# Shaping a minibinder for a putative pre-16S rRNA nuclease

The target is a putative pre-16S rRNA nuclease from a Chloroflexota bacterium, and the sequence used may be a single domain of it. Its binding site combines strands, neighboring helices and loops, one of them rich in arginine.

Target sequence: MSTIIGLDHGSRRIGVAVGDTDTGMAFARPAIRRRSLASDLDAVEELARAEGAELVVMGLPLHSDGSEGAQAASARAFGGAVADRGLSVTYEDERLSSWEAGERLRERGRRPTRESGELDSTAACLTLQQYLEARRRTGSPEEIE

Starting binder, a helical protein of 90 residues: MVYRYLALLQRKNLSPKIRRYAVENAVFLASQMPVEEVKKVAEVIVRIGSLRHVRNLIREAKRRAREDKENRKDYEELVEELEEAERRIQ

The predicted pose of the binder on its target:
């Protein structure tokens, strides 16, 4: 029914995922290469328009003990700027999804020493998938087979 | 995740946009998986007739054949199967 955008605000790139609430599935999309704050926000607005999305799920890169550091502050600042452009923004803890993304690559024997757009969006996709799964369990406590 | 995308692609009422995203993500994940998983994804991609993604898999399988000496023969066989499928779809 509706589409949700997931973002992973990194130092060089913003990871992008699209979530479909009808299927409950998240999909990695090409990352946004960071240029300037204004250009980055324009890209997010264009993505939201193209996808028909009103909600952005921002990944929140917490320390392992749950505390926020400079990366979390950067993510929150960007999320605030996205909200100022008129999109709804919520935050999702990245600790499990970021760990899982790294473990899956290591278990497969892959050593990603070079970037690709989809690889940069893996964390965003797993974080958005985590968000969607949490909403499905909360919104549908009586499952039908 | 890849098996969830493959399961989604079996549905007949899937919107074209979501089908495209599922195919793209299944192909991307297959590029990171052992050859046996790549073959499973390839079978689905050939079945749905996605010429663009068959070509992407050919490119990836050729790269893997050069990089993965242990599985090189499996990847070379997969390339031949995919190139035949490409010709049928064109």
């Amino acid at each position: 029914m509706s589409t949700i955008i997931g973002l992973d605000h990194g130092s060089r790139r913003i990871g992008v995922a699209v979530g479909d609430t009808d299927t409950g599935m998240a999909f990695a999309r090409p990352a946004i290469r960071r240029r300037s704050l204004a250009s980055d926000l324009d890209a997010v607005e264009e993505l939201a328009r193209a996808e028909g999305a009103e909600l952005v799920v921002m990944g929140l890169p917490l320390h392992s003990d749950g505390s926020e550091g400079a990366q979390a502050a950067s993510a929150r600042a960007f999320g605030g700027a996205v909200a100022d452009r008129g999109l709804s923004v919520t935050y999702e803890d990245e600790r499990l999804s970021s760990w899982e993304a790294g473990e899956r690559l290591r278990e497969r024997g892959r050593r990603p020493t070079r970037e690709s757009g989809e690889l940069d969006s893996t964390a965003a996709c797993l974080t958005l998938q985590q968000y969607l799964e949490a909403r499905r369990r909360t919104g549908s406590p009586e499952e039908i087979e | 995740m890849v098996y969830r995308y493959l399961a989604l692609l079996q549905r007949k009422n899937l919107s074209p946009k979501i089908r495209r995203y599922a195919v793209e993500n299944a192909v991307f994940l297959a590029s990171q998986m052992p050859v046996e998983e790549v073959k499973k994804v390839a079978e689905v991609i050939v079945r749905i007739g996605s010429l663009r993604h068959v070509r992407n898999l050919i490119r990836e399988a050729k790269r893997r054949a050069r990089e993965d000496k242990e599985n090189r023969k499996d990847y070379e066989e997969l390339v031949e199967e995919l190139e035949e499928a490409e010709r049928r779809i064109q």

All structures and effects described here come from computation, not measurement. Each mutant is built from and compared with the parent, the best design so far.

## 1. D to N at position 74

Replacing D with N at position 74 of the binder is expected to raise affinity for the target. D74, in helix 5, has no stable contact, whereas N74 rests against target R110 and forms a backbone-mediated hydrogen bond with it. Binder R64 also gains a salt bridge to target E118, so the benefit may be partly indirect. This mutant becomes the parent.

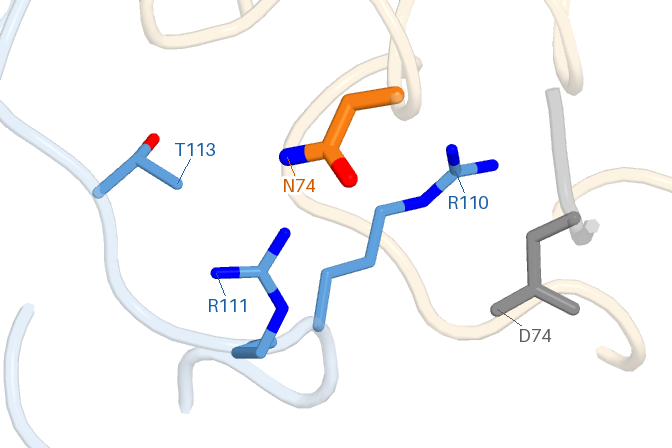
D to N at position 74 near target R110, R111 and T113, with the old binder laid onto the new pose, the old side chain gray, the new one orange and target residues blue. These views use one predicted model apiece and draw its polar contacts as dashes; the text counts only contacts that most of the models share.

## 2. Q to K at position 32, N to L at position 74

With Q to K at position 32 and N to L at position 74, predicted affinity declines. Binder Q32, in helix 2, lies against target R108, which K32 only grazes. L74, lacking a polar side chain, loses the contacts with target R110. The binder also shifts and its R64 bridge breaks. This mutant cannot separate the two replacements, and neither is kept.

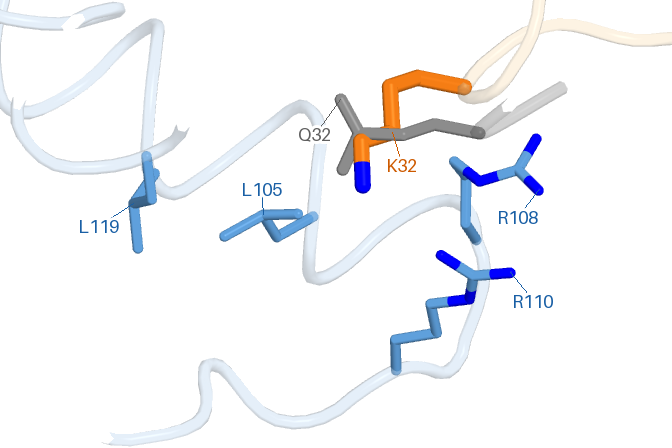
Q to K at position 32, with target L105, R108, R110 and L119.

## 3. Q to A at position 32

Think of Q to A at position 32 as a predicted downgrade to binding. Alanine still touches target R108, but binder R64 loses its bridge to target E118. A longer side chain here may help hold the neighboring interface in place. The parent keeps Q32.

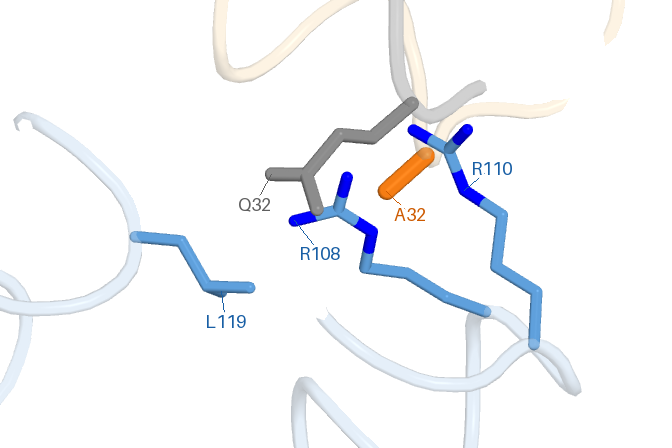
Q to A at position 32, with target R108, R110 and L119.

## 4. R to I at position 4, E to D at position 24

When R to I at position 4 and E to D at position 24 are introduced, the modelled complex is weaker. In helix 1, I4 retains the contact with target M25 but cannot replace the salt bridge from R4 to target E133. In helix 2, the shorter D24 still pairs with target R29. Binder R64 again loses its bridge. The missing charge pairs are a plausible cause, though neither replacement is tested alone. Both are discarded.

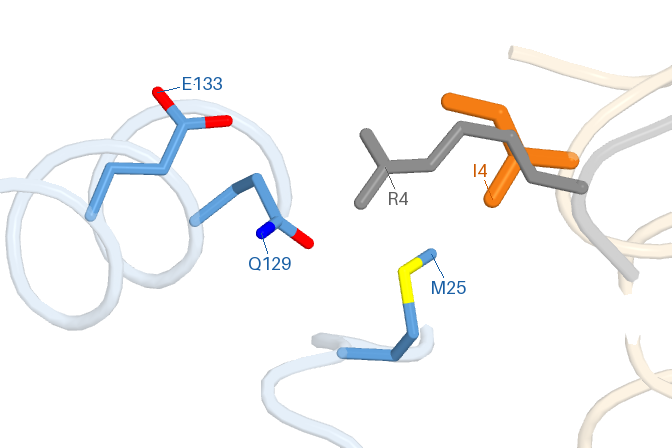
R to I at position 4, with target M25, Q129 and E133.

## 5. R to E at position 11, L to D at position 14

Introduced into the parent, R to E at position 11 and L to D at position 14 produce a large predicted loss in binding. In the parent, these loop residues lie by target T23, R11 against it and L14 just within reach. The mutant cannot be placed reliably on the target. Two new negative charges near target D22 may be repelled, but this is conjecture, and the parent stands.

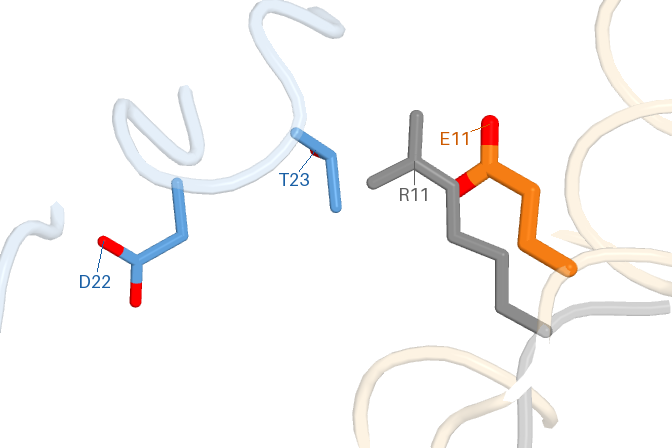
R to E at position 11 near target D22 and T23, with the mutant laid onto the parent's pose.

## 6. K to R at position 17, H to I at position 53

Together, K to R at position 17 and H to I at position 53 are expected to raise affinity. In helix 2, R17 preserves the salt bridge that K17 makes to target E51 and adds a hydrogen bond to target T3. Arginine's broad guanidinium group is well suited to serving two partners. Position 53, in helix 4, has no lasting target contact with either residue. The contacts point to R17, but an effect of I53 on the fold cannot be excluded. Both pass into the new parent.

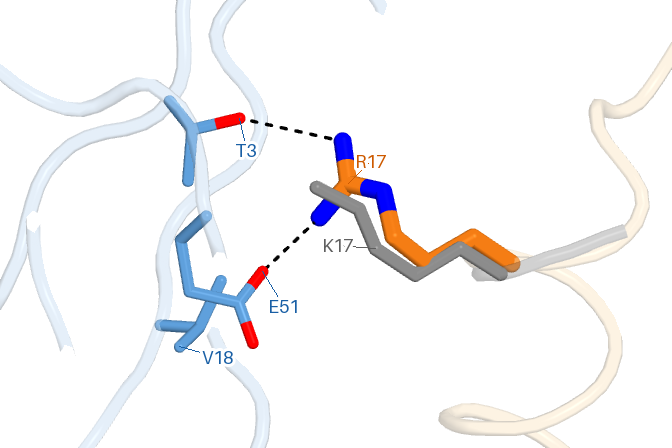
K to R at position 17, with target T3, V18 and E51.

## 7. S to L at position 31

For the mutant with S to L at position 31, computed affinity holds steady. Binder S31, in helix 2, only brushes target R110 in this parent, and leucine finds no regular partner. There seems little to gain or lose, and S31 stays.

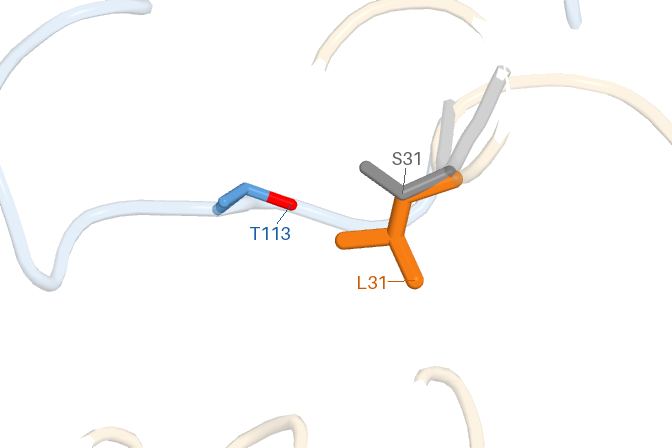
S to L at position 31, with target T113.

## 8. L to D at position 8

Think of L to D at position 8 as a severe downgrade to predicted binding. Binder L8, in helix 1, nestles against target T23, M25 and F27. Aspartate still reaches the first two but loses F27. It probably pays heavily for bringing a charge, which prefers water, onto a largely nonpolar surface. L8 is retained.

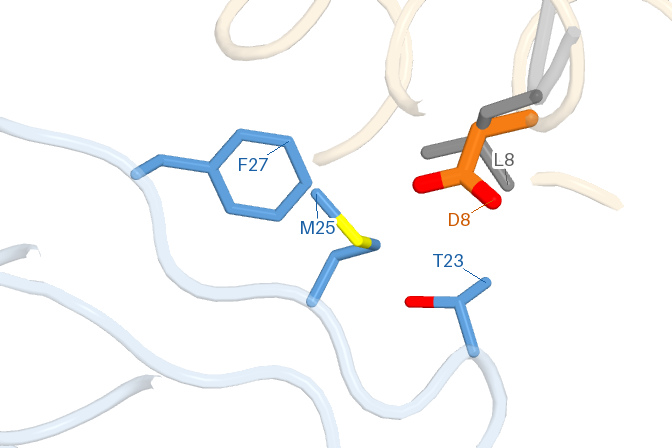
L to D at position 8, with target T23, M25 and F27.

## 9. V to I at position 35

When V to I at position 35 is introduced, the complex is predicted to be about as tight as before. Neither side chain at this helix 3 position engages the target consistently, so the extra carbon apparently has nothing to act on. The parent is unchanged.

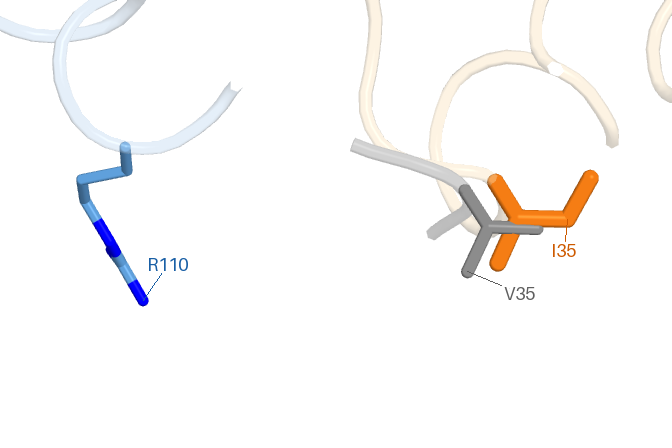
V to I at position 35, with target R110.

## 10. Q to K at position 32

Introduced alone into the present parent, Q to K at position 32 produces no net change in predicted binding. Q32 lies against target R108 and hydrogen bonds to it. K32 keeps that packing, makes a backbone-mediated hydrogen bond to R108 and adds a salt bridge to target E115, but presses its positive charge close to target R110. Attraction and repulsion may cancel.

This casts suspicion on L74 in mutant 2, although the parents differ. Q32 remains.

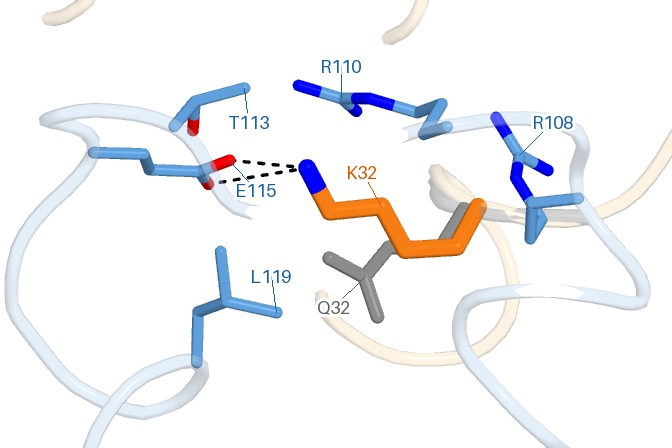
Q to K at position 32, with target R108, R110, T113, E115 and L119.

## 11. Y to D at position 21, R to Y at position 64

The combination of Y to D at position 21 and R to Y at position 64 is expected to lower affinity sharply. Binder Y21, in helix 2, spans target V18, F27, R29 and E51 and hydrogen bonds to E51. D21 touches F27 and pairs with R29, while binder E24 loses its own bridge to R29. In helix 4, Y64 gives up the bridge to target E118.

Elsewhere, binder R17 comes near the like-charged target R29, and binder M33 takes over from Q32 against target R108. Both replacements remove contacts, so the loss cannot be assigned to one. Neither is kept.

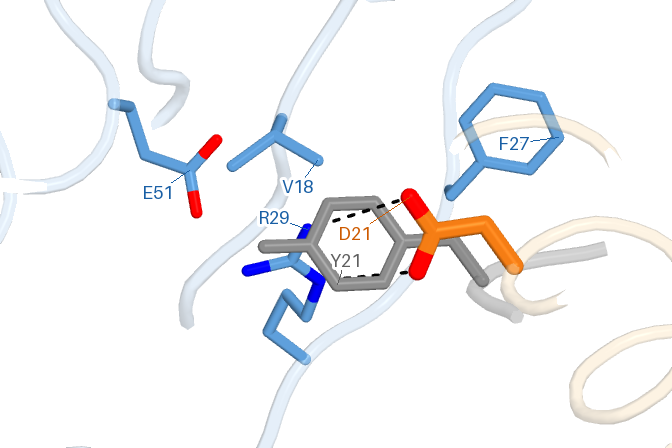
Y to D at position 21, with target V18, F27, R29 and E51.

## 12. V to N at position 38

With V to N at position 38, modelled affinity holds steady. This helix 3 position has no persistent target contact before or after, which probably explains why a polar residue is tolerated. V38 stays.

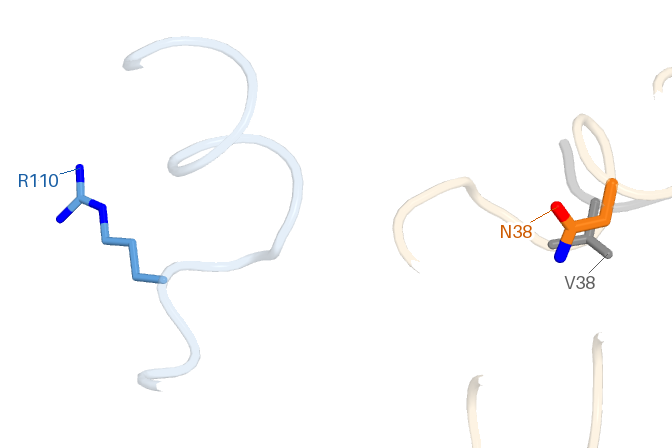
V to N at position 38, with target R110.

## 13. M to Y at position 1

Think of M to Y at position 1 as a downgrade to expected binding. The binder's terminal methionine lightly touches target M25, A26 and Q129. Tyrosine instead settles against target R104 and L126, and the binder moves. Accommodating the ring may disturb a better fit elsewhere, so new contacts need not mean a gain. The parent keeps M1.

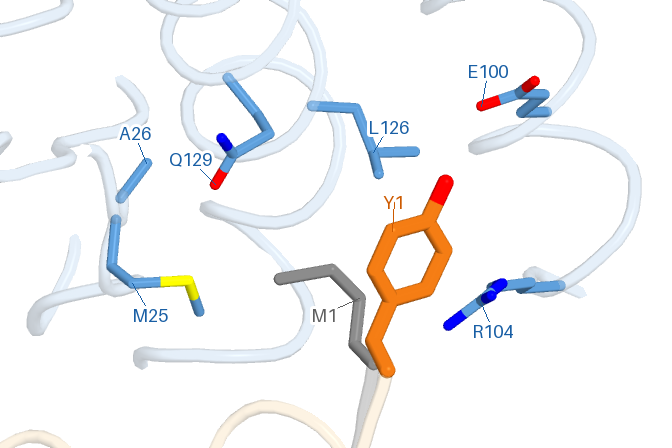
M to Y at position 1, with target M25, A26, E100, R104, L126 and Q129.

## 14. Y to H at position 21, E to N at position 70

When Y to H at position 21 and E to N at position 70 are introduced, the predicted complex is weaker. H21 still touches target V18, F27 and R29 and hydrogen bonds to E51, but the smaller ring no longer packs against E51. Binder N25 also loses its packing with target A28. In a binder loop, E70 skims target R111 and R114, and N70 only the latter. Either poorer packing or the lost negative charge could be responsible. The mutant is set aside.

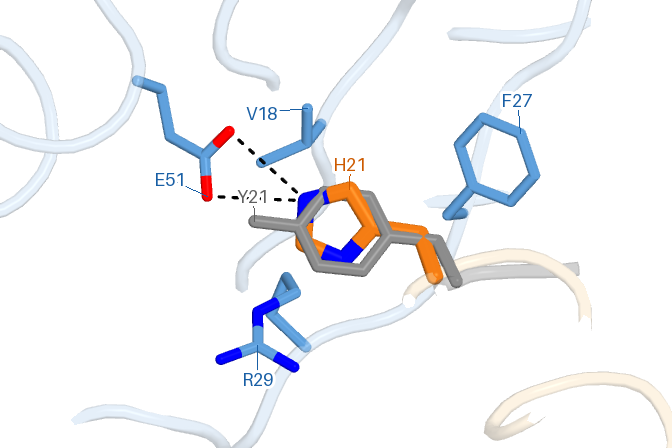
Y to H at position 21, with target V18, F27, R29 and E51.

## 15. I to D at position 18

Introduced into the parent, I to D at position 18 produces a large computed loss in binding. Binder I18, in helix 2, sits against target D20 and F27, whereas the mutant has no dependable placement. Aspartate would put a charge beside the aromatic ring and next to another acid, a likely double penalty. I18 is retained.

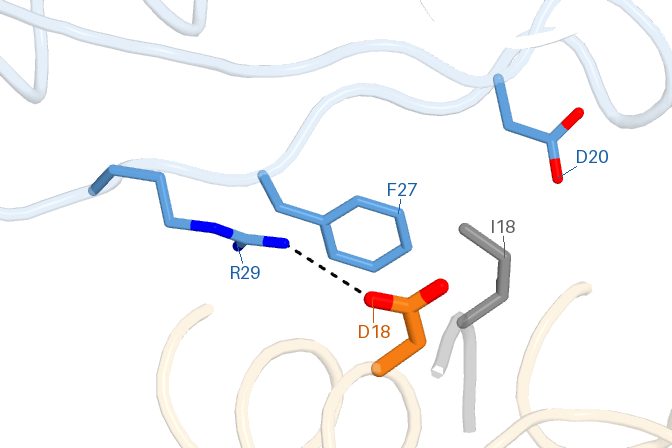
I to D at position 18, with target D20, F27 and R29.

## 16. Y to W at position 21

Replacing Y with W at position 21 is expected to lower affinity. Tryptophan covers the same target residues, V18, F27, R29 and E51, but loses the hydrogen bond to E51. Binder Q32 also stops packing against target R108. Taken with the aspartate and histidine mutants, this suggests that the site prefers tyrosine's combination of ring size and a well-placed hydroxyl. Y21 stays.

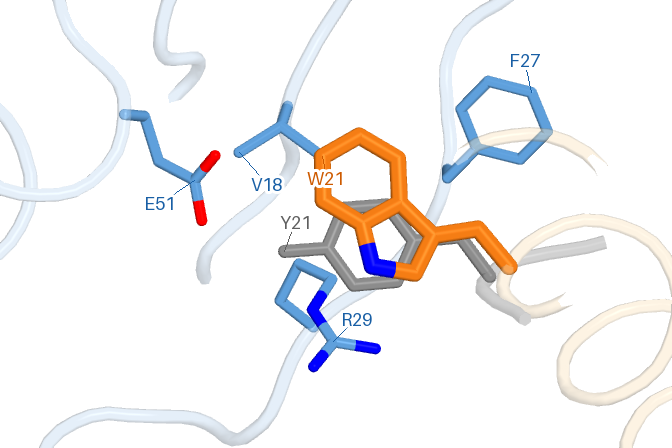
Y to W at position 21, with target V18, F27, R29 and E51.

## 17. P to K at position 34, V to T at position 35

For P to K at position 34 with V to T at position 35, predicted affinity is essentially unchanged. Neither original residue holds a contact with the target. K34, in the loop before helix 3, now leans on target G109, and T35 grazes target R110. These peripheral contacts seem to add little, and the parent stands.

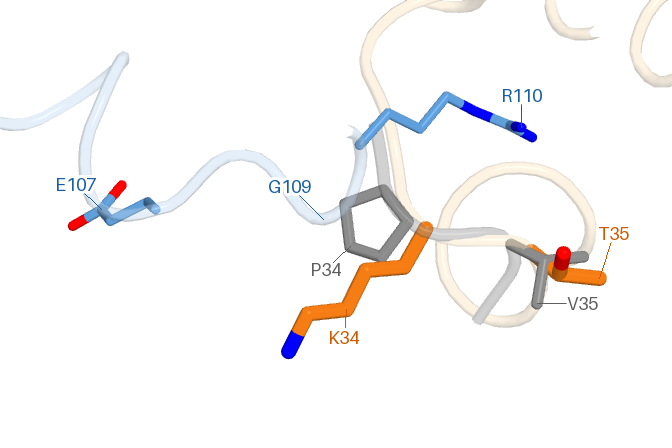
P to K at position 34 and V to T at position 35, with target E107, G109 and R110.

## 18. N to S at position 71

Think of N to S at position 71 as neutral for predicted binding. Both small polar residues rest against target T113 from a binder loop, so the contact apparently does not need the amide. N71 is kept.

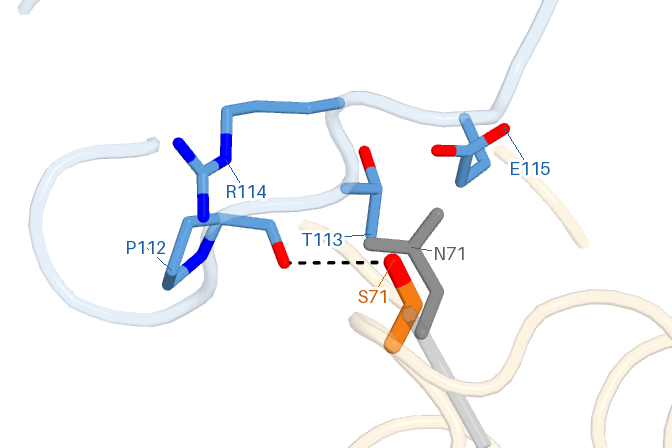
N to S at position 71, with target P112, T113, R114 and E115.

## The resulting design

The best design is mutant 6, which carries D to N at position 74, K to R at position 17 and H to I at position 53. It is predicted to bind far better than the starting design, and its interface is modelled with confidence. In that model, binder E77 forms a salt bridge with target R110, while the N74 contact seen in mutant 1 is not among the main contacts.

Final sequence: MVYRYLALLQRKNLSPRIRRYAVENAVFLASQMPVEEVKKVAEVIVRIGSLRIVRNLIREAKRRAREDKENRKNYEELVEELEEAERRIQ

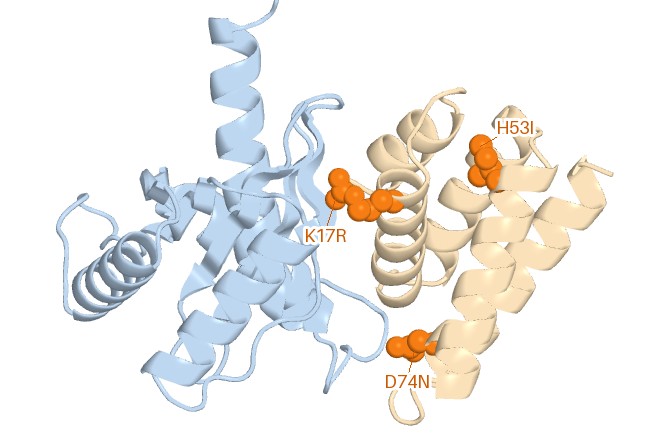
The final complex, with the target pale blue, the binder pale orange and side chains that differ from the start as orange spheres.

## What this target wants from a binder

The predictions favor a nonpolar core built around target F27, with leucine at binder position 8, isoleucine at 18 and tyrosine at 21, its hydroxyl reaching target E51. Binder Y5 and N25 also touch F27 and hydrogen bond to the target backbone at A26 and A28, while binder F28 covers target E118 and L119. These last three positions are untested.

Around the core, the favored design matches charges: binder R4 with target E133, R17 with E51, E24 with R29, R64 with E118 and E77 with R110. Position 32 suits a long polar side chain beside target R108, and asparagine is preferred to aspartate at 74. Positions 31, 34, 35, 38 and 71 tolerate the replacements tried, without benefit.

The predictions argue most strongly against acidic residues at binder positions 8 and 18, or at 11 and 14 together. They also disfavor tyrosine at position 1, alanine at 32, and trading away the tyrosine at 21.